Researcher: The binder covers a patch of strands, loops and helix on bacterial orotate phosphoribosyltransferase, where exposed aromatic rings lie among arginines.

The target is MDITAARDELRSLLRERSVRHGTFKLSSGATSDFYVDCRQVTMDPRGMHLIAALMLDLTADLTGARAVGGLTMGADPIAGAIAFASATTDRPLAMFSVRKEPKGHGAGRQVEGPFPAEDGAPVIVVEDTMTTGASTRRAIEAIERDTKATVARVLVIVDRLEGGADGLRADGYDVHALFTRRDFD

The starting design, a 66-residue minibinder, is QTLKQEFRQADRQFDQQINQVLEKNGGESEEDQQQISRIFQDNYQELKQIKQRFKEQGGSDEELEQ

A model of the two together, with the target as the first chain:
């Protein structure tokens, strides 16, 4: 698959189905001229196909990566698409999902799925939309609490440029976004 | 023309619907996210129908969006 053409097609799908310009009053009290809901694309068969190809390309250097996942539900279709596409490569990735709350009375795990057991196993965290980074931090904390895996990279479809990605980078996480809000100006 | 008016009305209605959800609870609850997803899906289908009808009259998406 031509990666440049795949990225251009995904941008067009997102612009057509997921991105709107207008005047939106955010919970922070700020006003934004941009709003995005990636689910119209991340749950679409063509969208899933393009996302998986692009994100596998973005992680080609992570030859030891063992799994991909993130906070349910936004991450789940992304992680599933990547895991499915990876099956025919020399670097298959298992899918995991991170619950918003621990299972049971707080003693249960938040990380679900076939997870690598090795200490320091590299894993990939995915997110559909990056805002403040709170969702991503919740997922990372659950992974570090429940497993001995290392978060090798964070992948985002759309970074809204609200500070979350920069904050995670300042904390030492390797964050890549396929697009930022500026790709839809 | 009426199709151009319908297109602009769909855009205005989208903005209003999203902001009503954001105004109540900031749009972060699961219920809010489900409603936002429905608003996006409904708006996309409505705009798609308007574009198809305009194309059948010999128009282009570019003309309609201006």
């Amino acid at each position: 698959m031509d990666i440049t053409a795949a990225r251009d097609e995904l941008r067009s799908l997102l612009r057509e189905r997921s991105v709107r310009h207008g005047t939106f009053k955010l919970s922070s009290g700020a006003t934004s001229d941009f709003y995005v809901d990636c689910r119209q694309v991340t749950m679409d068969p063509r969208g899933m196909h393009l996302i998986a190809a692009l994100m596998l390309d973005l992680t080609a250097d992570l030859t030891g990566a063992r799994a991909v996942g993130g906070l349910t539900m936004g991450a789940d279709p992304i992680a599933g698409a990547i895991a499915f596409a990876s099956a025919t490569t020399d670097r298959p990735l298992a899918m995991f999902s991170v619950r918003k709350e621990p299972k049971g009375h707080g003693a249960g795990r938040q990380v679900e799925g076939p997870f690598p057991a090795e200490d320091g196993a590299p894993v990939i965290v995915v997110e559909d939309t990056m805002t403040t980074g709170a969702s991503t931090r919740r997922a990372i904390e659950a992974i570090e609490r429940d497993t001995k895996a290392t978060v090798a990279r964070v992948l985002v479809i759309v970074d809204r440029l609200e500070g979350g990605a920069d904050g995670l980078r300042a904390d030492g996480y390797d964050v890549h976004a396929l697009f930022t809000r500026r790709d839809f100006d | 023309q009426t199709l151009k008016q319908e297109f602009r009305q769909a855009d205005r209605q989208f903005d209003q619907q999203i902001n009503q959800v954001l105004e109540k609870n900031g749009g972060e609850s699961e219920e809010d996210q489900q409603q936002i997803s429905r608003i996006f899906q409904d708006n996309y289908q409505e705009l798609k129908q308007i574009k198809q009808r305009f194309k059948e009259q010999g128009g282009s998406d570019e003309e309609l969006e201006q």

How do they meet?

Modeller: The binder's first helix lies against target Phe24, while its second runs across target Arg20, Tyr35, Arg39 and Gln40. All structures and binding outcomes here are computed predictions, not assay results. Each candidate is compared with the baseline, the best design so far.

Researcher: So if I introduce p.Gly26His into the binder, does binding go down?

Modeller: No, it is predicted to hold steady. This loop glycine only grazes target Ser27. Histidine rests against it, but binder Phe40 loses contact with target Gln40. The baseline stays.

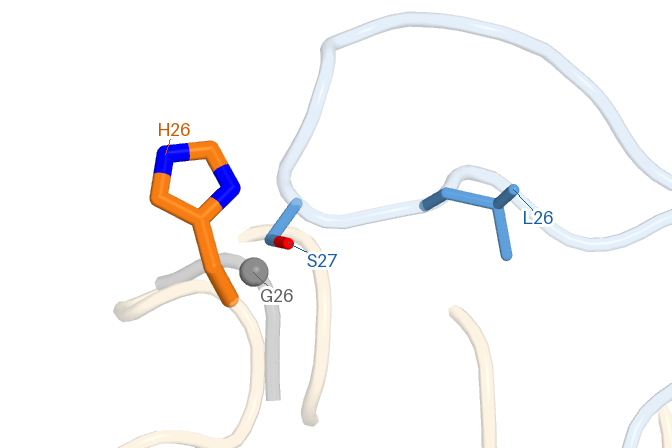
The p.Gly26His site beside target Leu26 and Ser27, with the old side chain gray, the new orange and target residues blue. Throughout, dashed lines are the polar contacts of just the one model drawn; the description keeps to bonds found in a majority of the models.

Researcher: What happens to binding in the p.Glu28Pro/p.Tyr44Phe variant?

Modeller: It likely goes down. Proline gives up the loop's faint contact with target Ser27, while phenylalanine still lies against target Glu16 and Arg17. Hydrogen bonds to target Arg39 and Gln40 disappear, though one forms to target Asp37. Either mutation could be responsible.

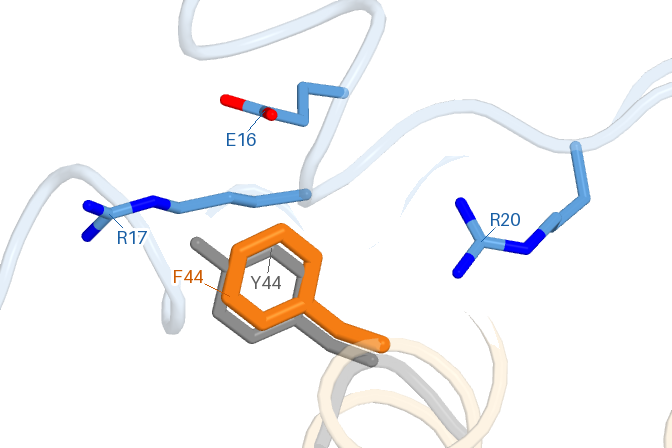
The p.Tyr44Phe site with target Glu16, Arg17 and Arg20.

Researcher: True or false: p.Phe40Thr would boost affinity.

Modeller: False; predicted affinity falls. Phe40, on the second helix, nestles among target Ser18, Arg20, Tyr35, Val36, Asp37 and Gln40. With threonine, the binder has no reliable placement, probably because a small polar side chain leaves that space unfilled.

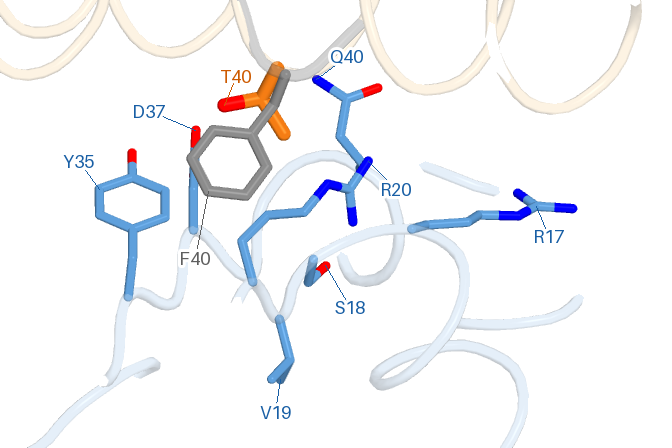
The p.Phe40Thr site with target residues including Ser18, Arg20 and Tyr35.

Researcher: Does p.Phe40Ile improve binding, or is it a liability?

Modeller: It's a severe predicted liability, again leaving the binder's position uncertain. Isoleucine is hydrophobic, so that property alone seems insufficient. The site probably needs the reach and flat face of a ring.

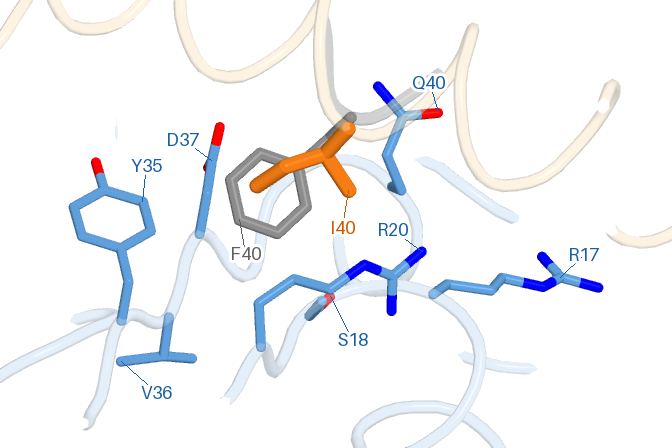
The p.Phe40Ile site with target residues including Arg20, Tyr35 and Val36.

Researcher: If I introduce p.Gln33Pro/p.Gln34Glu, does binding go down?

Modeller: Yes, the modelled binding drops. Gln33, in the second helix, grips target Arg39 through both backbone and side chain, and proline keeps only the backbone hydrogen bond. Position 34 merely brushes that arginine either way. New contacts with target Ser27 and Tyr35 apparently don't compensate.

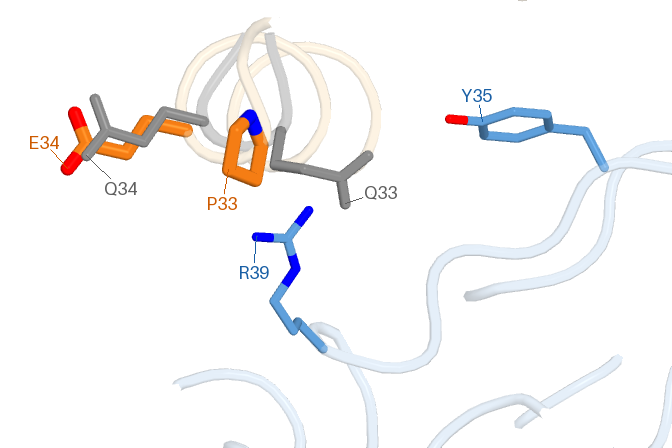
The p.Gln33Pro/p.Gln34Glu sites with target Tyr35 and Arg39.

Researcher: What happens with p.Phe14Tyr/p.Gln33Asn?

Modeller: Binding likely goes down. Phe14, on the first helix, sits against target Arg20 and Phe24, whereas tyrosine makes no lasting contact. Asparagine retains only the backbone bond to target Arg39. Binder Asp11 and Asp15 gain salt bridges to target Arg20, but both mutated sites lose contacts, so neither can be singled out.

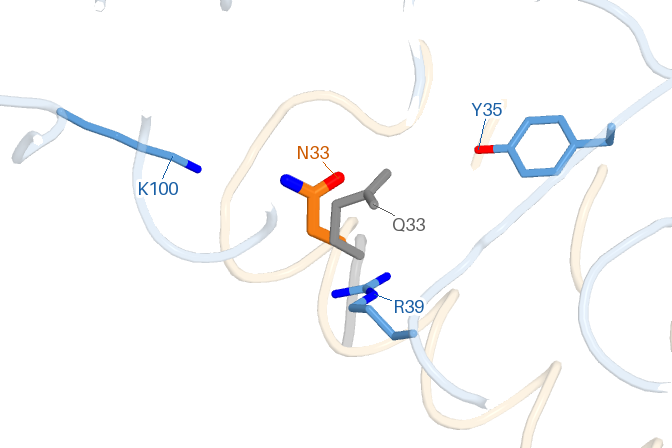
The p.Gln33Asn site with target Tyr35, Arg39 and Lys100.

Researcher: True or false: p.Asn19Asp would boost affinity.

Modeller: False; computed affinity goes down. From the first helix, Asn19 hydrogen-bonds to the target backbone at Thr23 and Lys25 and touches target Phe24. Aspartate yields no dependable complex. It has a similar shape but cannot donate hydrogen bonds, which may be what that backbone needs.

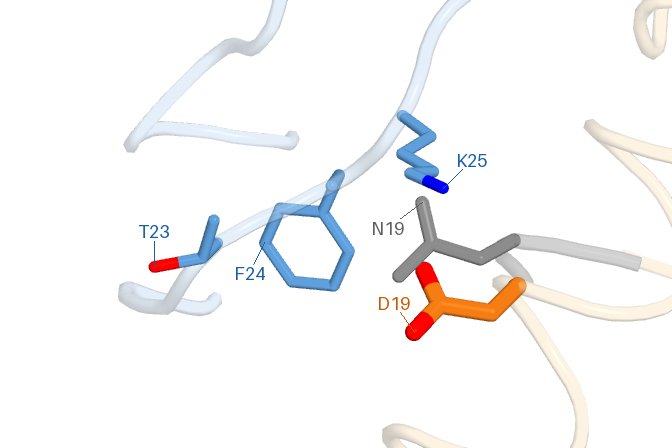
The p.Asn19Asp site with target Thr23, Phe24 and Lys25.

Researcher: Is p.Asp15His an improvement or a liability?

Modeller: Neither; it's predicted to be neutral. Histidine keeps this first-helix contact with target Phe24, adds target Gly22 and hydrogen-bonds to the backbone of target His21. The extra contacts bring no clear benefit, so the starting design remains the baseline.

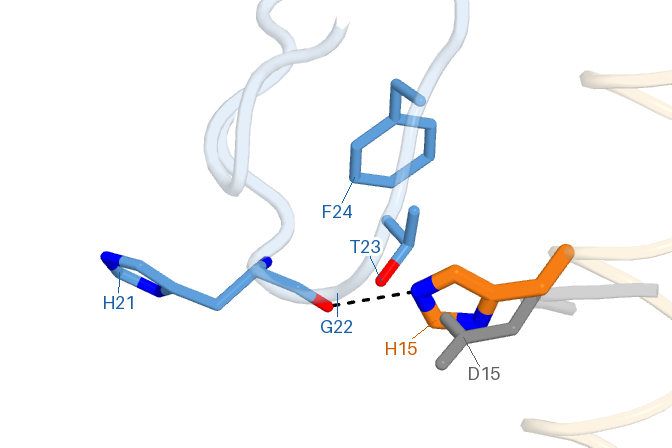
The p.Asp15His site with target His21, Gly22, Thr23 and Phe24.

Researcher: If I introduce p.Leu47Lys, does binding go down?

Modeller: No, it is predicted to go up, and this becomes the baseline. Leu47, on the second helix, hardly reaches target Arg20. Lysine puts a positive charge near that arginine, which would ordinarily repel it, so the contacts don't explain the gain.

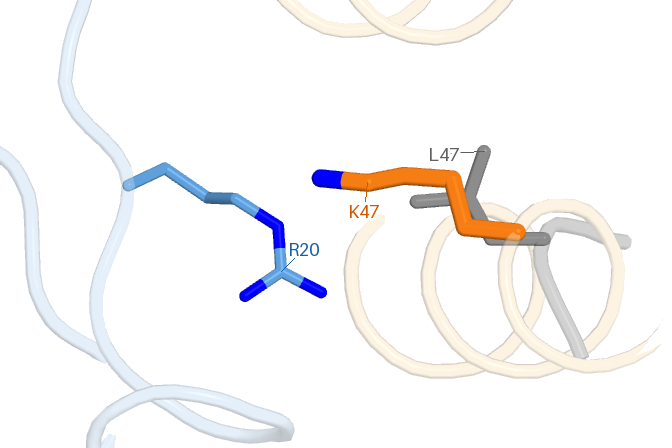
The p.Leu47Lys site with target Arg20.

Researcher: What happens in the p.Phe14Lys/p.Gln34Arg variant?

Modeller: Binding likely weakens. Lysine loses the ring's contacts with target Arg20 and Phe24, and position 34 has no stable partner before or after. Binder Asp11 and Asp15 again pair with target Arg20, while binder Phe40 loses some packing. Removing the ring is a plausible cause, though it isn't isolated.

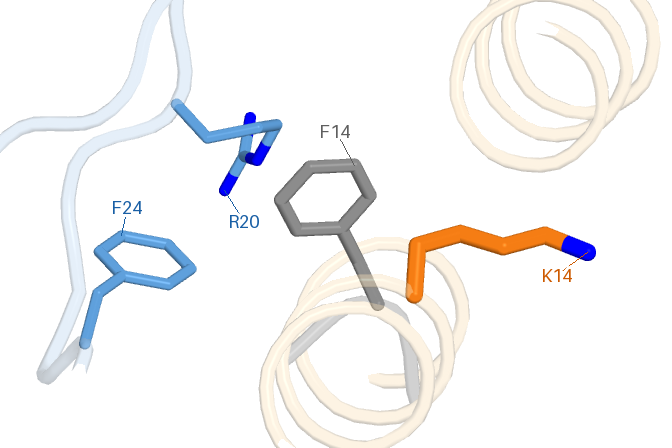
The p.Phe14Lys site with target Arg20 and Phe24.

Researcher: True or false: p.Gln33Asn alone would boost affinity.

Modeller: False; predicted affinity falls sharply. The backbone bond to target Arg39 survives, but the side-chain bond goes, as do contacts with target Phe24 and Val36 elsewhere. Asparagine is one carbon shorter, so its amide may simply fall short of the arginine.

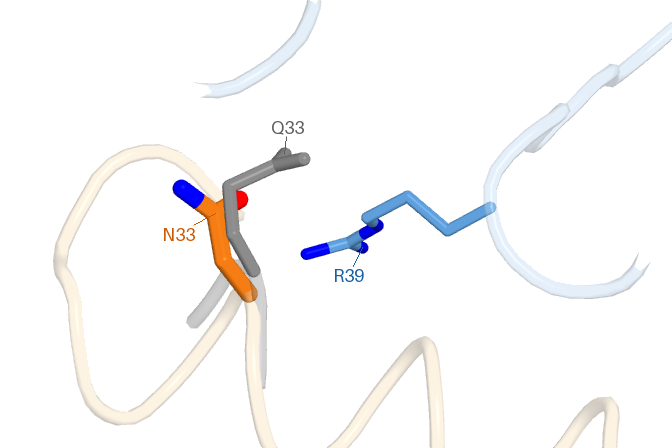
The p.Gln33Asn site with target Arg39.

Researcher: Does p.Asp15Glu/p.Ser37Phe help or hurt?

Modeller: It improves predicted binding, and both mutations join Lys47 in the baseline. Where aspartate touched only target Phe24, the longer glutamate also reaches target Gly22 and Thr23, hydrogen-bonding to the latter's backbone. On the second helix, phenylalanine trades serine's side-chain bond to target Gln40 for packing against it and target Arg39, keeping the backbone bond. Either or both could supply the gain.

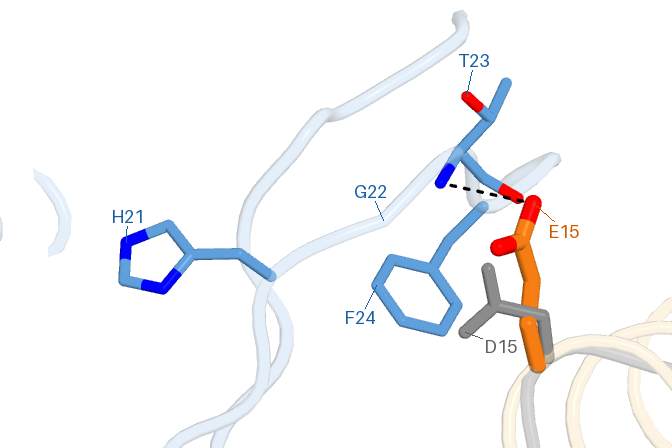
The p.Asp15Glu site with target His21, Gly22, Thr23 and Phe24.

Researcher: If I introduce p.Leu22Tyr/p.Tyr44Met, does binding go down?

Modeller: Yes, it is expected to drop. Leu22, on the first helix, touches target Tyr35; tyrosine adds a hydrogen bond there and reaches target Leu26 and Ser27. Methionine keeps target Arg17 but swaps target Glu16 for Gln40, and binder Phe40 loses target Val36. Those second-helix shifts may outweigh the additions.

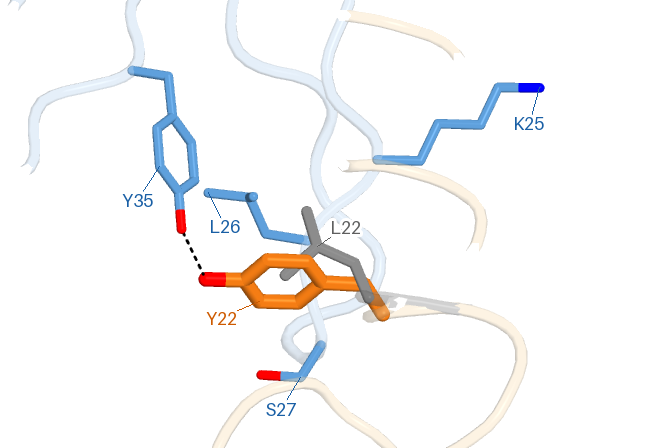
The p.Leu22Tyr site with target Lys25, Leu26, Ser27 and Tyr35.

Researcher: What happens with p.Phe14Met/p.Tyr44Arg?

Modeller: Binding likely declines. Methionine holds target Arg20 but loses target Phe24. The new arginine hydrogen-bonds to target Gln40, yet leaves target Glu16 and brings positive charge beside target Arg17. Lost ring packing or repulsion could each contribute.

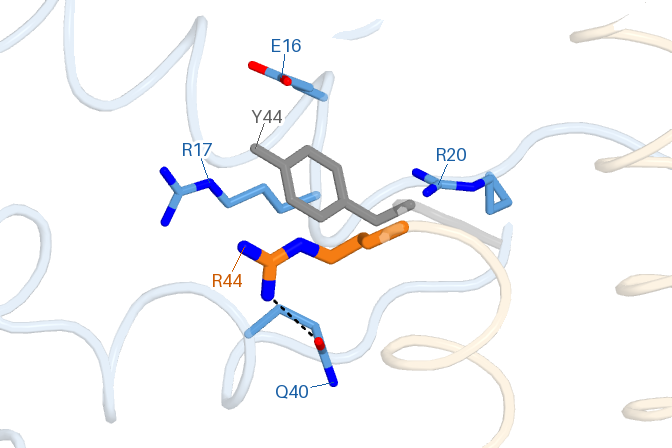
The p.Tyr44Arg site with target Glu16, Arg17, Arg20 and Gln40.

Researcher: True or false: p.Glu15Gln/p.Asn43Tyr would boost affinity.

Modeller: False; modelled affinity goes down. Glutamine keeps the bond to target Thr23's backbone but loses target Phe24. On the second helix, tyrosine replaces Asn43's hydrogen bond to target Arg20 with packing alone. Either loss might matter.

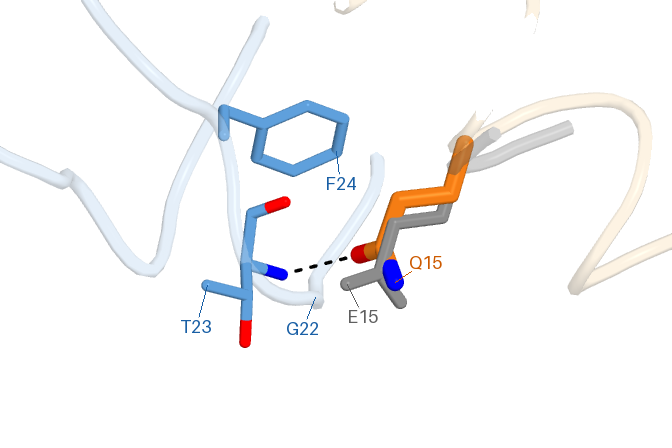
The p.Glu15Gln site with target Gly22, Thr23 and Phe24.

Researcher: Does p.Ile18Leu improve binding, or is it a liability?

Modeller: Neither, by prediction, so Ile18 stays. Both side chains reach from the first helix to target Phe24 and Tyr35, suggesting that these rings accept either hydrophobic shape.

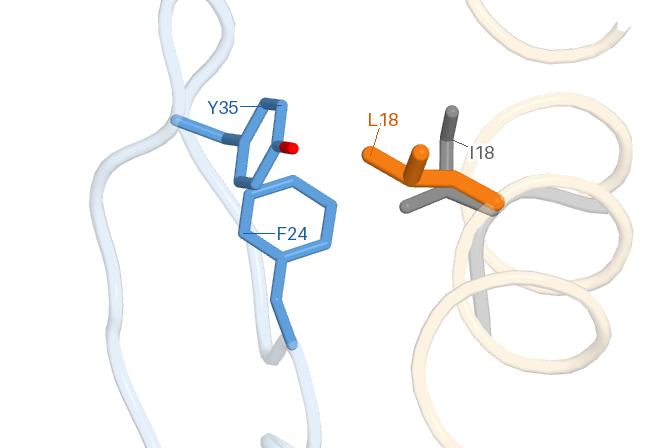
The p.Ile18Leu site with target Phe24 and Tyr35.

Researcher: If I introduce p.Leu22Val, does binding go down?

Modeller: No, predicted binding holds steady. The smaller valine leaves target Tyr35 and meets target Leu26, perhaps exchanging one hydrophobic contact for a comparable one. The baseline keeps leucine.

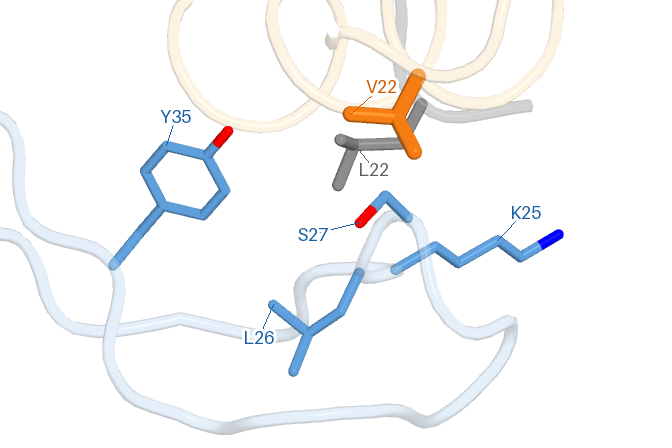
The p.Leu22Val site with target Lys25, Leu26, Ser27 and Tyr35.

Researcher: What happens in the p.Phe37His variant?

Modeller: Binding likely goes down. Histidine preserves the packing on target Arg39 and Gln40 and the backbone bond to the latter, so the contacts give no explanation. A larger, less polar ring may suit this surface better.

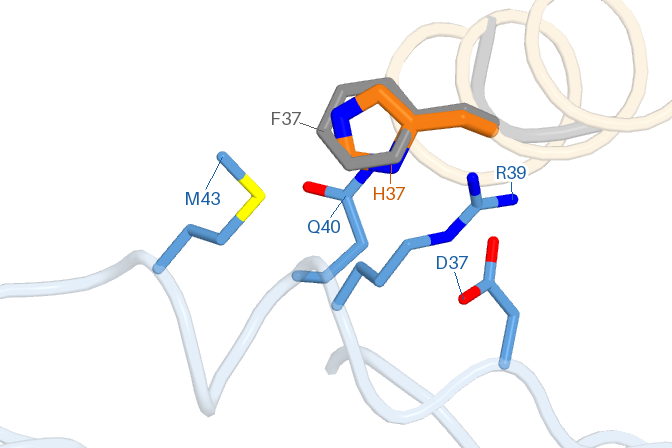
The p.Phe37His site with target Asp37, Arg39, Gln40 and Met43.

Researcher: Which design comes out best overall?

Modeller: The one carrying p.Asp15Glu/p.Ser37Phe/p.Leu47Lys. Its predicted binding is far better than the starting design's, and its interface is modelled with confidence.

Its sequence is QTLKQEFRQADRQFEQQINQVLEKNGGESEEDQQQIFRIFQDNYQEKKQIKQRFKEQGGSDEELEQ

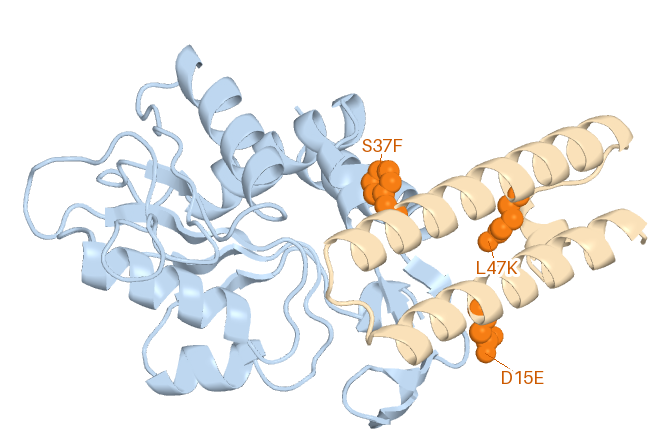
The final complex, with the target pale blue, the binder pale orange and side chains that differ from the start as orange spheres.

Researcher: What does this target want from a binder?

Modeller: The predictions favor Phe40 filling the space between target Arg20 and Tyr35, Asn19 bonding to the target's backbone, and Gln33 beside target Arg39, although the final model retains only its backbone bond. They prefer phenylalanine to histidine at binder position 37, and support Glu15 alongside it. Lys47 is favored for reasons the contacts leave open.

Binder Phe14, Asn43 and Tyr44 look worth keeping, though they change only in double mutants. Binder positions 18 and 22 each tolerate another aliphatic side chain. The predictions argue against small or branched replacements at 40, a carboxylate at 19 and a shorter amide at 33, and against assuming that more contacts mean tighter binding.